User: The target is a eukaryotic protein containing a UBC core domain. What site does this 72-residue minibinder cover?

Target: MSAAQTLQRQLREFQKNPLPGFNVELKEDNIFVWDIGIFGPPDTIYEGGYFKATMKFPEDYPFNPPTFTFNSEFFHPNVYTDGRLCISILHPPTPDPMSGERPEERWNPTQSVESILISVISLLTDPNISSPANVDAGVMYRDDREKYNEIVRKEVEKSKRDIPENVAIPKSAEDFIIKNKPEIEEDESFWYDDEEVDDEWDEDYMSDE

Starting binder: GGSSLGFYRYLFYLMHQYMRQHPEVVPKDFKEMQRHAKKGVKRGEITRKEARRLLREARREIRQILYEARLQ

Predicted starting complex, target first:
């Protein structure tokens, strides 16, 4: 399957089952260049924002990753000053022992546009400050979180100009999350499963303690 | 800290949507859900009770996803 055929299939799958909080379209009908809109996730400092980005795909996709570039200023430890996103899922599969990244987190050909977008969402609130693409943002995130948050809030406000006219995504995403959550009942039997997970956490993350 | 439960519900919803299209990723991606929940508790963004509830709900969704995948 060619890169274009793979991308056309992934675009059709996304359009059939869109991820809430994202807009995806082709730049100038070019299957290798996608325009992405990201609504700021709920309950984060990004809430209410709308961030435009461009994904550019290589001719040998999916064997090599696309690039992901924010189209405007985006103050974040893992975003270069020119807007390029530095995230492990988009790093080529070639080993880099100095990166500190887990091998399974780097690019592999089974990744898709959807998996990339989900990883971007998690990175927004969980930056990698060990090896920042933007040192000033990394230092501020670590040492002066209040000032960091203030800068991000200003960018969120600026981003609202780019919200498409026909969209009310923040409210719809929250409504959908609530509707899909079963009404919680405190079932005593489920505690054992949760307790076992907690025990595994201690074993899996003992260096975090 | 302040609660970020809405963020984690949103993130898990996105991950479940992906799992529905790609059931083969469930073992790896459930480990990732566990990592997200553990980090959220460590950072004070959600409580341990909230994390346990998120993961219990995720297991229920995953059981349904895998059941539906077998019916195909």
């Amino acid at each position: 399957m060619s890169a274009a055929q793979t991308l056309q299939r992934q675009l059709r799958e996304f359009q059939k089952n869109p991820l809430p909080g994202f807009n995806v379209e082709l730049k100038e009908d070019n299957i290798f260049v996608w325009d992405i809109g990201i609504f700021g996730p709920p309950d984060t400092i990004y809430e209410g924002g709308y961030f435009k980005a461009t994904m550019k795909f290589p001719e040998d996709y999916p064997f090599n990753p696309p690039t992901f570039t924010f189209n405007s200023e985006f103050f974040h430890p893992n975003v270069y000053t020119d807007g390029r996103l530095c995230i492990s899922i988009l790093h080529p599969p070639t080993p880099d022992p100095m990166s500190g990244e887990r091998p399974e987190e780097r690019w592999n050909p089974t990744q898709s546009v959807e998996s990339i977008l989900i990883s971007v969402i998690s990175l927004l609130t969980d930056p990698n400050i060990s090896s920042p693409a933007n040192v000033d943002a990394g230092v501020m995130y670590r040492d002066d979180r209040e000032k960091y948050n203030e800068i991000v809030r200003k960018e969120v406000e600026k981003s609202k100009r780019d919200i498409p006219e026909n969209v009310a995504i923040p409210k719809s995403a929250e409504d959908f999350i609530i509707k899909n959550k079963p009404e919680i009942e405190e079932d005593e039997s489920f505690w054992y499963d949760d307790e076992e997970v907690d025990d595994e956490w201690d074993e899996d993350y003992m260096s975090d303690e | 800290g302040g609660s970020s439960l809405g963020f984690y519900r949103y993130l898990f919803y996105l991950m479940h949507q992906y799992m529905r299209q790609h059931p083969e990723v469930v073992p790896k991606d459930f480990k990732e859900m566990q990592r997200h929940a553990k980090k959220g508790v460590k950072r004070g963004e959600i409580t341990r009770k909230e994390a346990r509830r998120l993961l219990r709900e995720a297991r229920r969704e995953i059981r349904q996803i895998l059941y539906e995948a077998r019916l195909q």

Model: The binder's first helix lies across a largely hydrophobic patch that includes target Leu19, Pro20, Phe22, Pro41, Ile118 and Ile121. Its second helix forms salt bridges with target Asp126, and both its second and third helices meet target Trp201. The structures here are computed, so every effect on binding is a prediction rather than a measurement.

User: What happens on mutating binder alanine 37 to serine?

Model: Ala37, in the second helix, rests against target Trp201. The calculation strongly disfavors this candidate. Ser37 has no stable contact, the binder shifts, and its His36 gains a hydrogen bond to target Ser122. Serine's weaker preference for helices may contribute.

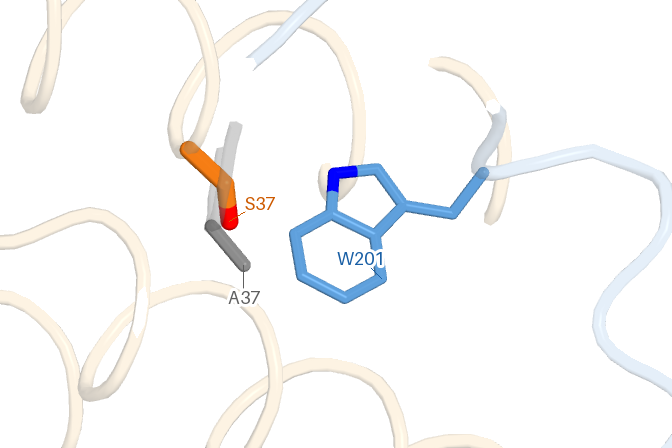
Alanine 37 to serine near target Trp201, with the old side chain gray, the new one orange and target residues blue. Each close-up shows one of several predicted models, with close polar atoms joined by dashes; the text goes by what most predictions agree on, which may be fewer bonds.

User: And phenylalanine 7 to glutamine?

Model: Phe7, in the first helix, nestles against target Pro41, Thr44 and Ile121. The modelled interface deteriorates sharply, and no reliable pose emerges. A polar amide is probably a poor substitute for a ring on this mostly nonpolar surface.

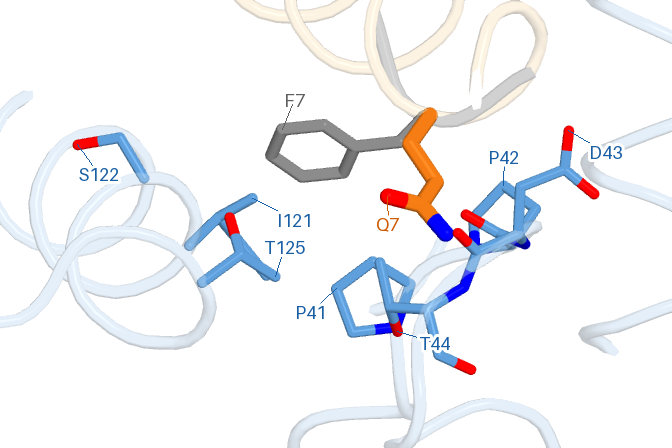
Phenylalanine 7 to glutamine, overlaid on the earlier pose, with target Pro41, Thr44 and Ile121.

User: What about lysine 49 to leucine?

Model: Lys49 sits in the third helix without a consistent target contact. This candidate ranks far worse and cannot be placed with confidence. The contacts do not explain why.

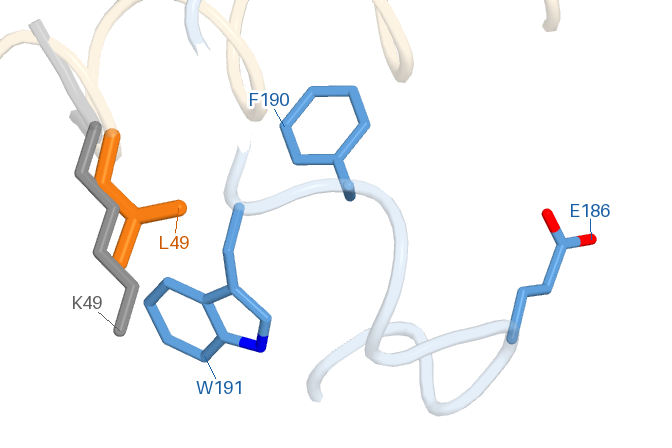
Lysine 49 to leucine, with target Glu186, Phe190 and Trp191.

User: How does lysine 39 to leucine fare?

Model: Lys39, in the second helix, forms a salt bridge with target Asp126. The mutation is heavily disfavored. Leucine only grazes Asp126, the pose moves, and binder Lys38 leaves target Trp201. Losing the charge pair is the likely cost.

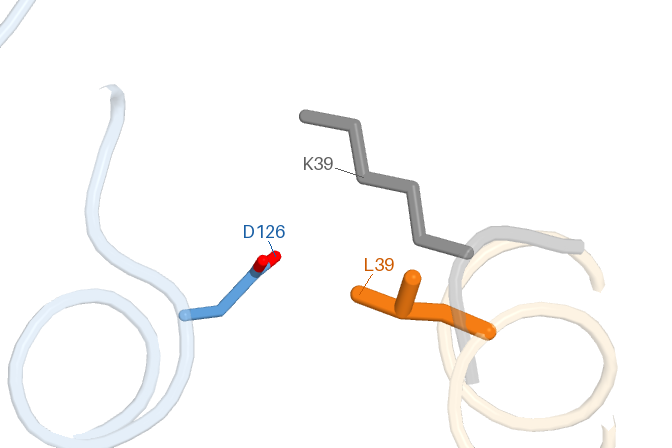
Lysine 39 to leucine beside target Asp126.

User: What does arginine 53 to isoleucine do?

Model: Arg53, in the third helix, has no lasting target contact. The modelled interface improves, making this candidate the current lead. Ile53 also lacks a steady partner, while the binder repositions and its Lys38 loses contact with target Trp201. Any benefit seems indirect.

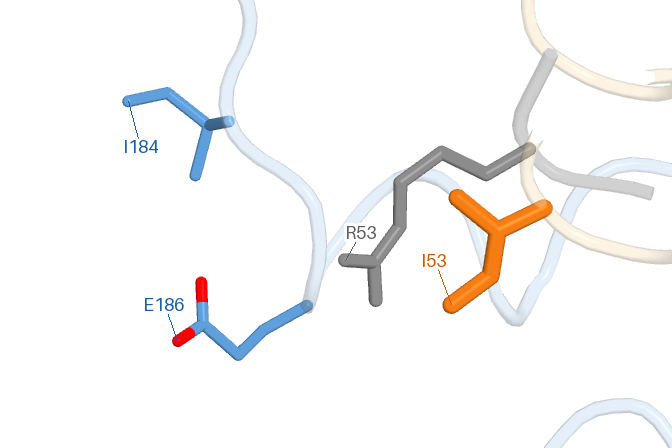
Arginine 53 to isoleucine, with target Ile184 and Glu186.

User: With Ile53 carried forward, what about tyrosine 10 to tryptophan?

Model: Tyr10, in the first helix, hydrogen bonds to the backbone of target Pro20 and touches Pro20, Pro41, Pro42 and Phe176. The candidate ranks about level with the current lead, so tyrosine stays. Trp10 lacks that bond but meets target Pro41, Pro42, Ile121 and Ile177, and in the shifted pose binder Tyr18 hydrogen bonds to target Ser112. Gains and losses may cancel.

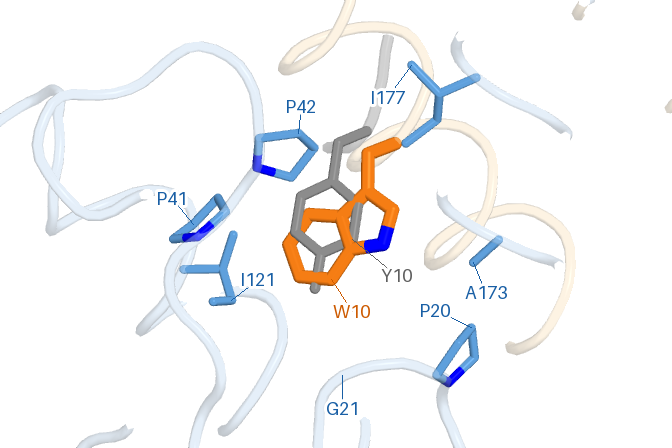
Tyrosine 10 to tryptophan among target Pro20, Pro41, Pro42, Ile121 and Ile177.

User: And leucine 11 to proline?

Model: Leu11, in the first helix, lightly brushes target Ile118, Ile121 and Ser122. The result ranks far worse, with no dependable pose. Proline lacks the backbone hydrogen needed for helical bonding and may distort this helix.

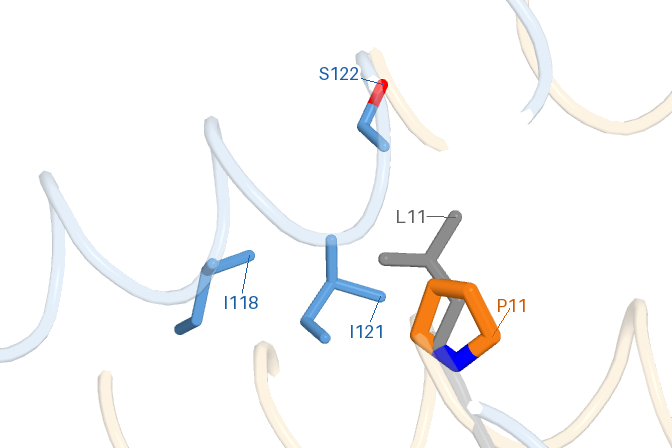
Leucine 11 to proline, overlaid on the earlier pose, with target Ile118, Ile121 and Ser122.

User: How about serine 3 to histidine?

Model: Ser3, in the binder's opening loop, just reaches target Asp43. The calculation favors this mutation, and the candidate becomes the current lead. The pose shifts, but His3 makes similarly faint contact with Asp43, leaving the gain unexplained.

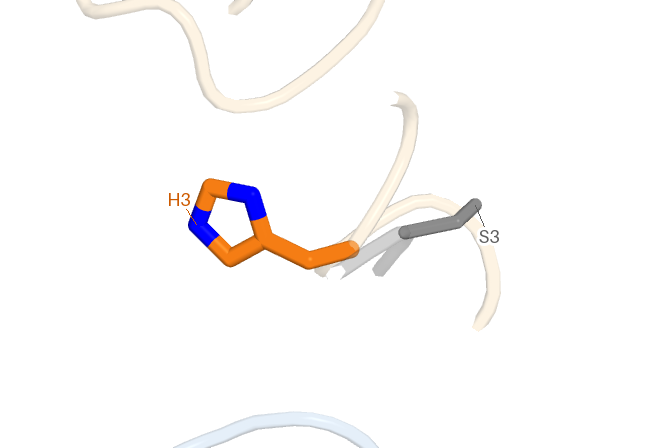
Serine 3 to histidine, with no target residue near enough to draw.

User: Keeping His3 and Ile53, what follows from leucine 11 to glutamate?

Model: In the current lead, Leu11 lies against target Ser122. The modelled interface deteriorates greatly, and the binder's placement becomes uncertain. A charge is probably hard to accommodate beside the hydrophobic patch.

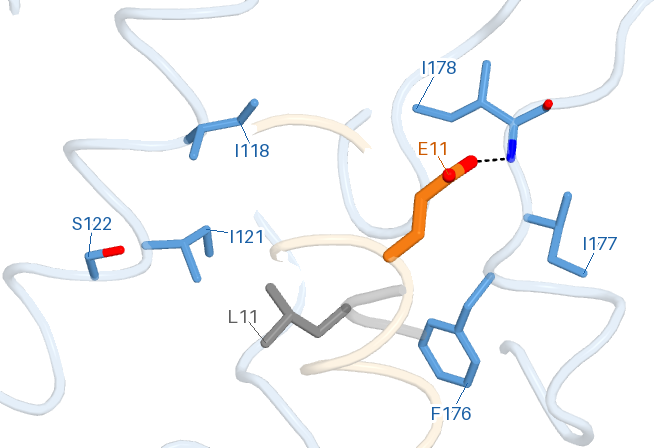
Leucine 11 to glutamate, with target Ile118, Ile121, Ser122 and Phe176.

User: What about lysine 28 to asparagine?

Model: Lys28, in the second helix, has only a glancing contact with target Glu104. The ranking is essentially unchanged, and the current lead stands. Asn28 has no regular partner, suggesting that the original contact matters little.

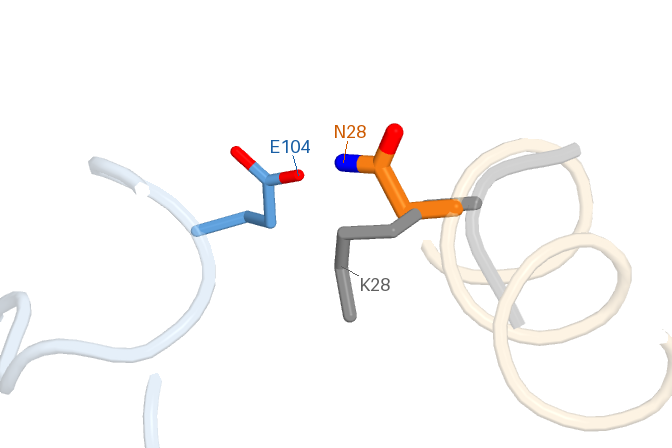
Lysine 28 to asparagine near target Glu104.

User: And leucine 11 to serine?

Model: This replaces the leucine resting on target Ser122 with a small polar residue. It is strongly disfavored and yields no trustworthy pose. Together with proline and glutamate, it suggests that position 11 needs a hydrophobic, helix-friendly residue, perhaps partly to support the binder's own fold.

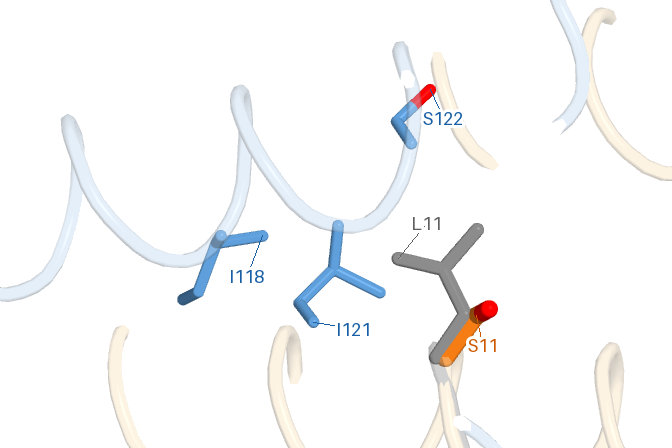
Leucine 11 to serine, overlaid on the earlier pose, with target Ile118, Ile121 and Ser122.

User: How does glutamine 17 to alanine compare?

Model: Gln17, in the first helix, hydrogen bonds to the backbones of target Asn17 and Pro18 and leans on Leu19. The candidate ranks about the same and is not kept. The pose shifts, and Ala17 merely skims Leu19. Those bonds may offer little over bonding with water.

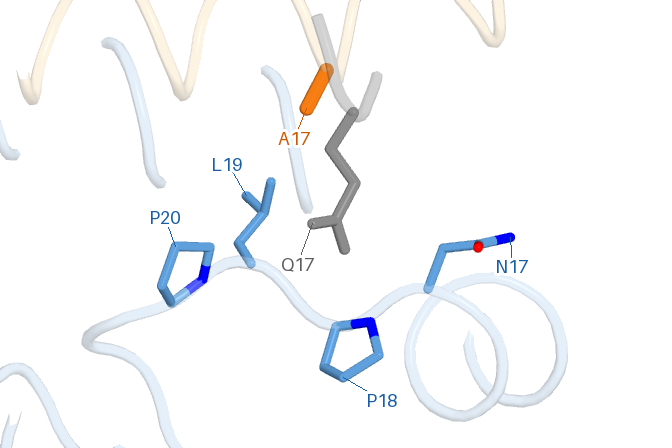
Glutamine 17 to alanine beside target Asn17, Pro18, Leu19 and Pro20.

User: What happens with alanine 37 to tryptophan?

Model: Ala37 has no persistent target contact in the current lead. This candidate ranks much worse. Trp37 scarcely reaches target Trp201, and the binder moves, bringing its Phe12 and His16 against target Ile178 and its Met15 against target Ile118. Since serine also fares poorly, both small size and helix preference may matter here.

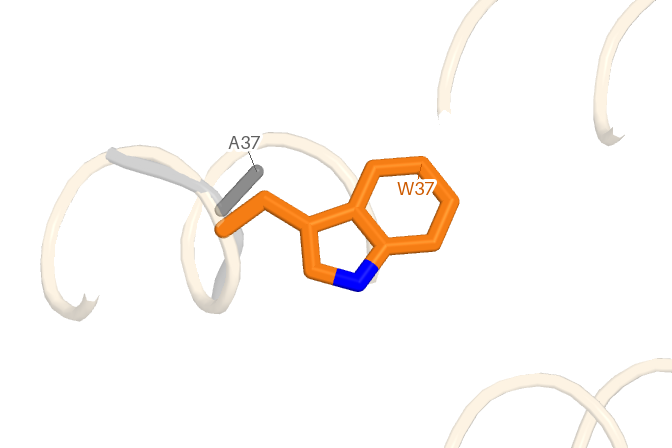
Alanine 37 to tryptophan, with the old binder overlaid on the new pose and no target residue near enough to draw.

User: And serine 4 to lysine?

Model: Ser4, in the opening loop, makes marginal contact with target Asp43. The calculation disfavors the mutation. The pose changes, and Lys4 still only grazes Asp43 despite its opposite charge. These contacts offer no clear cause.

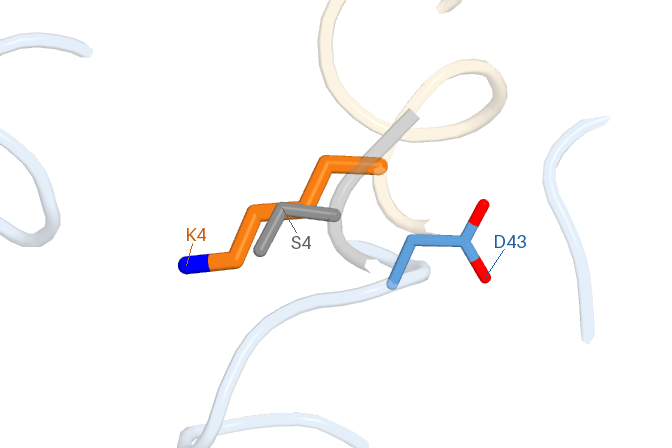
Serine 4 to lysine near target Asp43.

User: What about arginine 20 to lysine?

Model: Arg20, in the first helix, has no steady partner on the target. The ranking hardly moves, so arginine remains. Lys20 has no partner either, and the shifted binder loses Gln17's hydrogen bonds to target Asn17 and Pro18, again suggesting that they are dispensable.

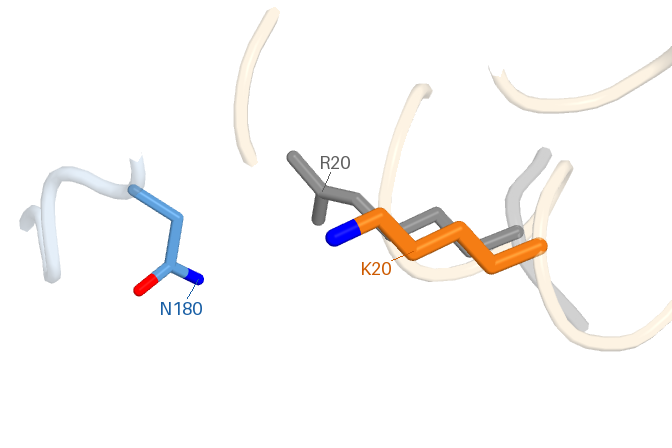
Arginine 20 to lysine, with target Asn180.

User: How does leucine 14 to valine fare?

Model: Leu14, in the first helix, fits against target Leu19, Pro20, Phe22 and Ile118. The modelled interface deteriorates. Val14 loses Phe22 while keeping the others, and as the pose shifts, binder Leu11 replaces Phe7 against target Ile121. Valine is probably too short to fill this space.

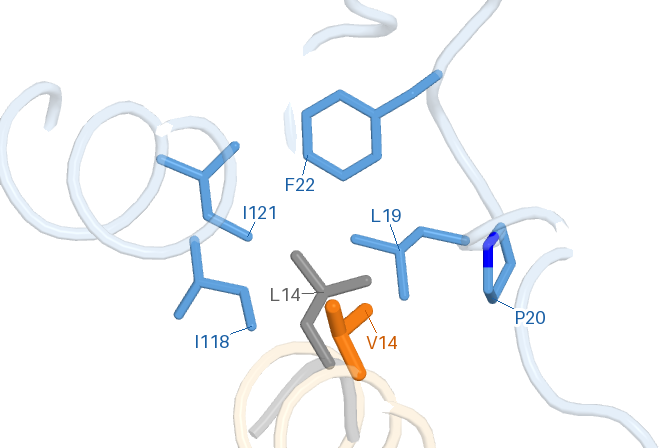
Leucine 14 to valine among target Leu19, Pro20, Phe22, Ile118 and Ile121.

User: Which candidate ranks best overall?

Model: The one combining arginine 53 to isoleucine with serine 3 to histidine. It ranks far better than the start, and its interface is predicted with confidence.

Its sequence is: GGHSLGFYRYLFYLMHQYMRQHPEVVPKDFKEMQRHAKKGVKRGEITRKEARILLREARREIRQILYEARLQ

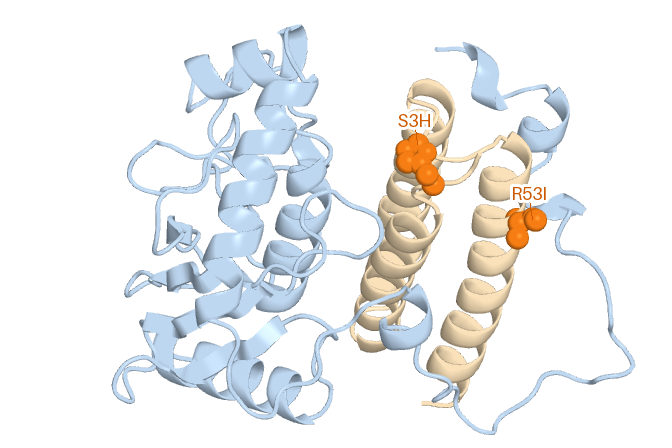
The whole final complex, with the target pale blue, the binder pale orange, and the mutated side chains His3 and Ile53 as orange spheres.

User: What does this target want from a binder?

Model: The predictions favor a helix with large hydrophobic side chains facing the main patch. Binder Phe7 covers target Pro41 and Ile121, binder Leu11 meets target Ser122, and binder Leu14 reaches target Phe22. Position 10 accepts tyrosine or tryptophan. Binder Tyr13 and Tyr18 extend this face, though no mutation tests them.

Beyond that helix, the predictions favor a positive residue at binder position 39, opposite target Asp126, along with Ala37, Lys49, His3, Ser4 and Ile53, whose roles are less clear. Binder Arg43, Leu55 and Arg59 contact target Asp126, Trp201 and Asp198 respectively, but are also untested. Binder positions 17, 20 and 28 tolerate the substitutions tried.

The predictions argue against a polar residue at binder position 7 or 11, proline at 11, a shorter side chain at 14, serine or tryptophan at 37, and removing the charge at 39.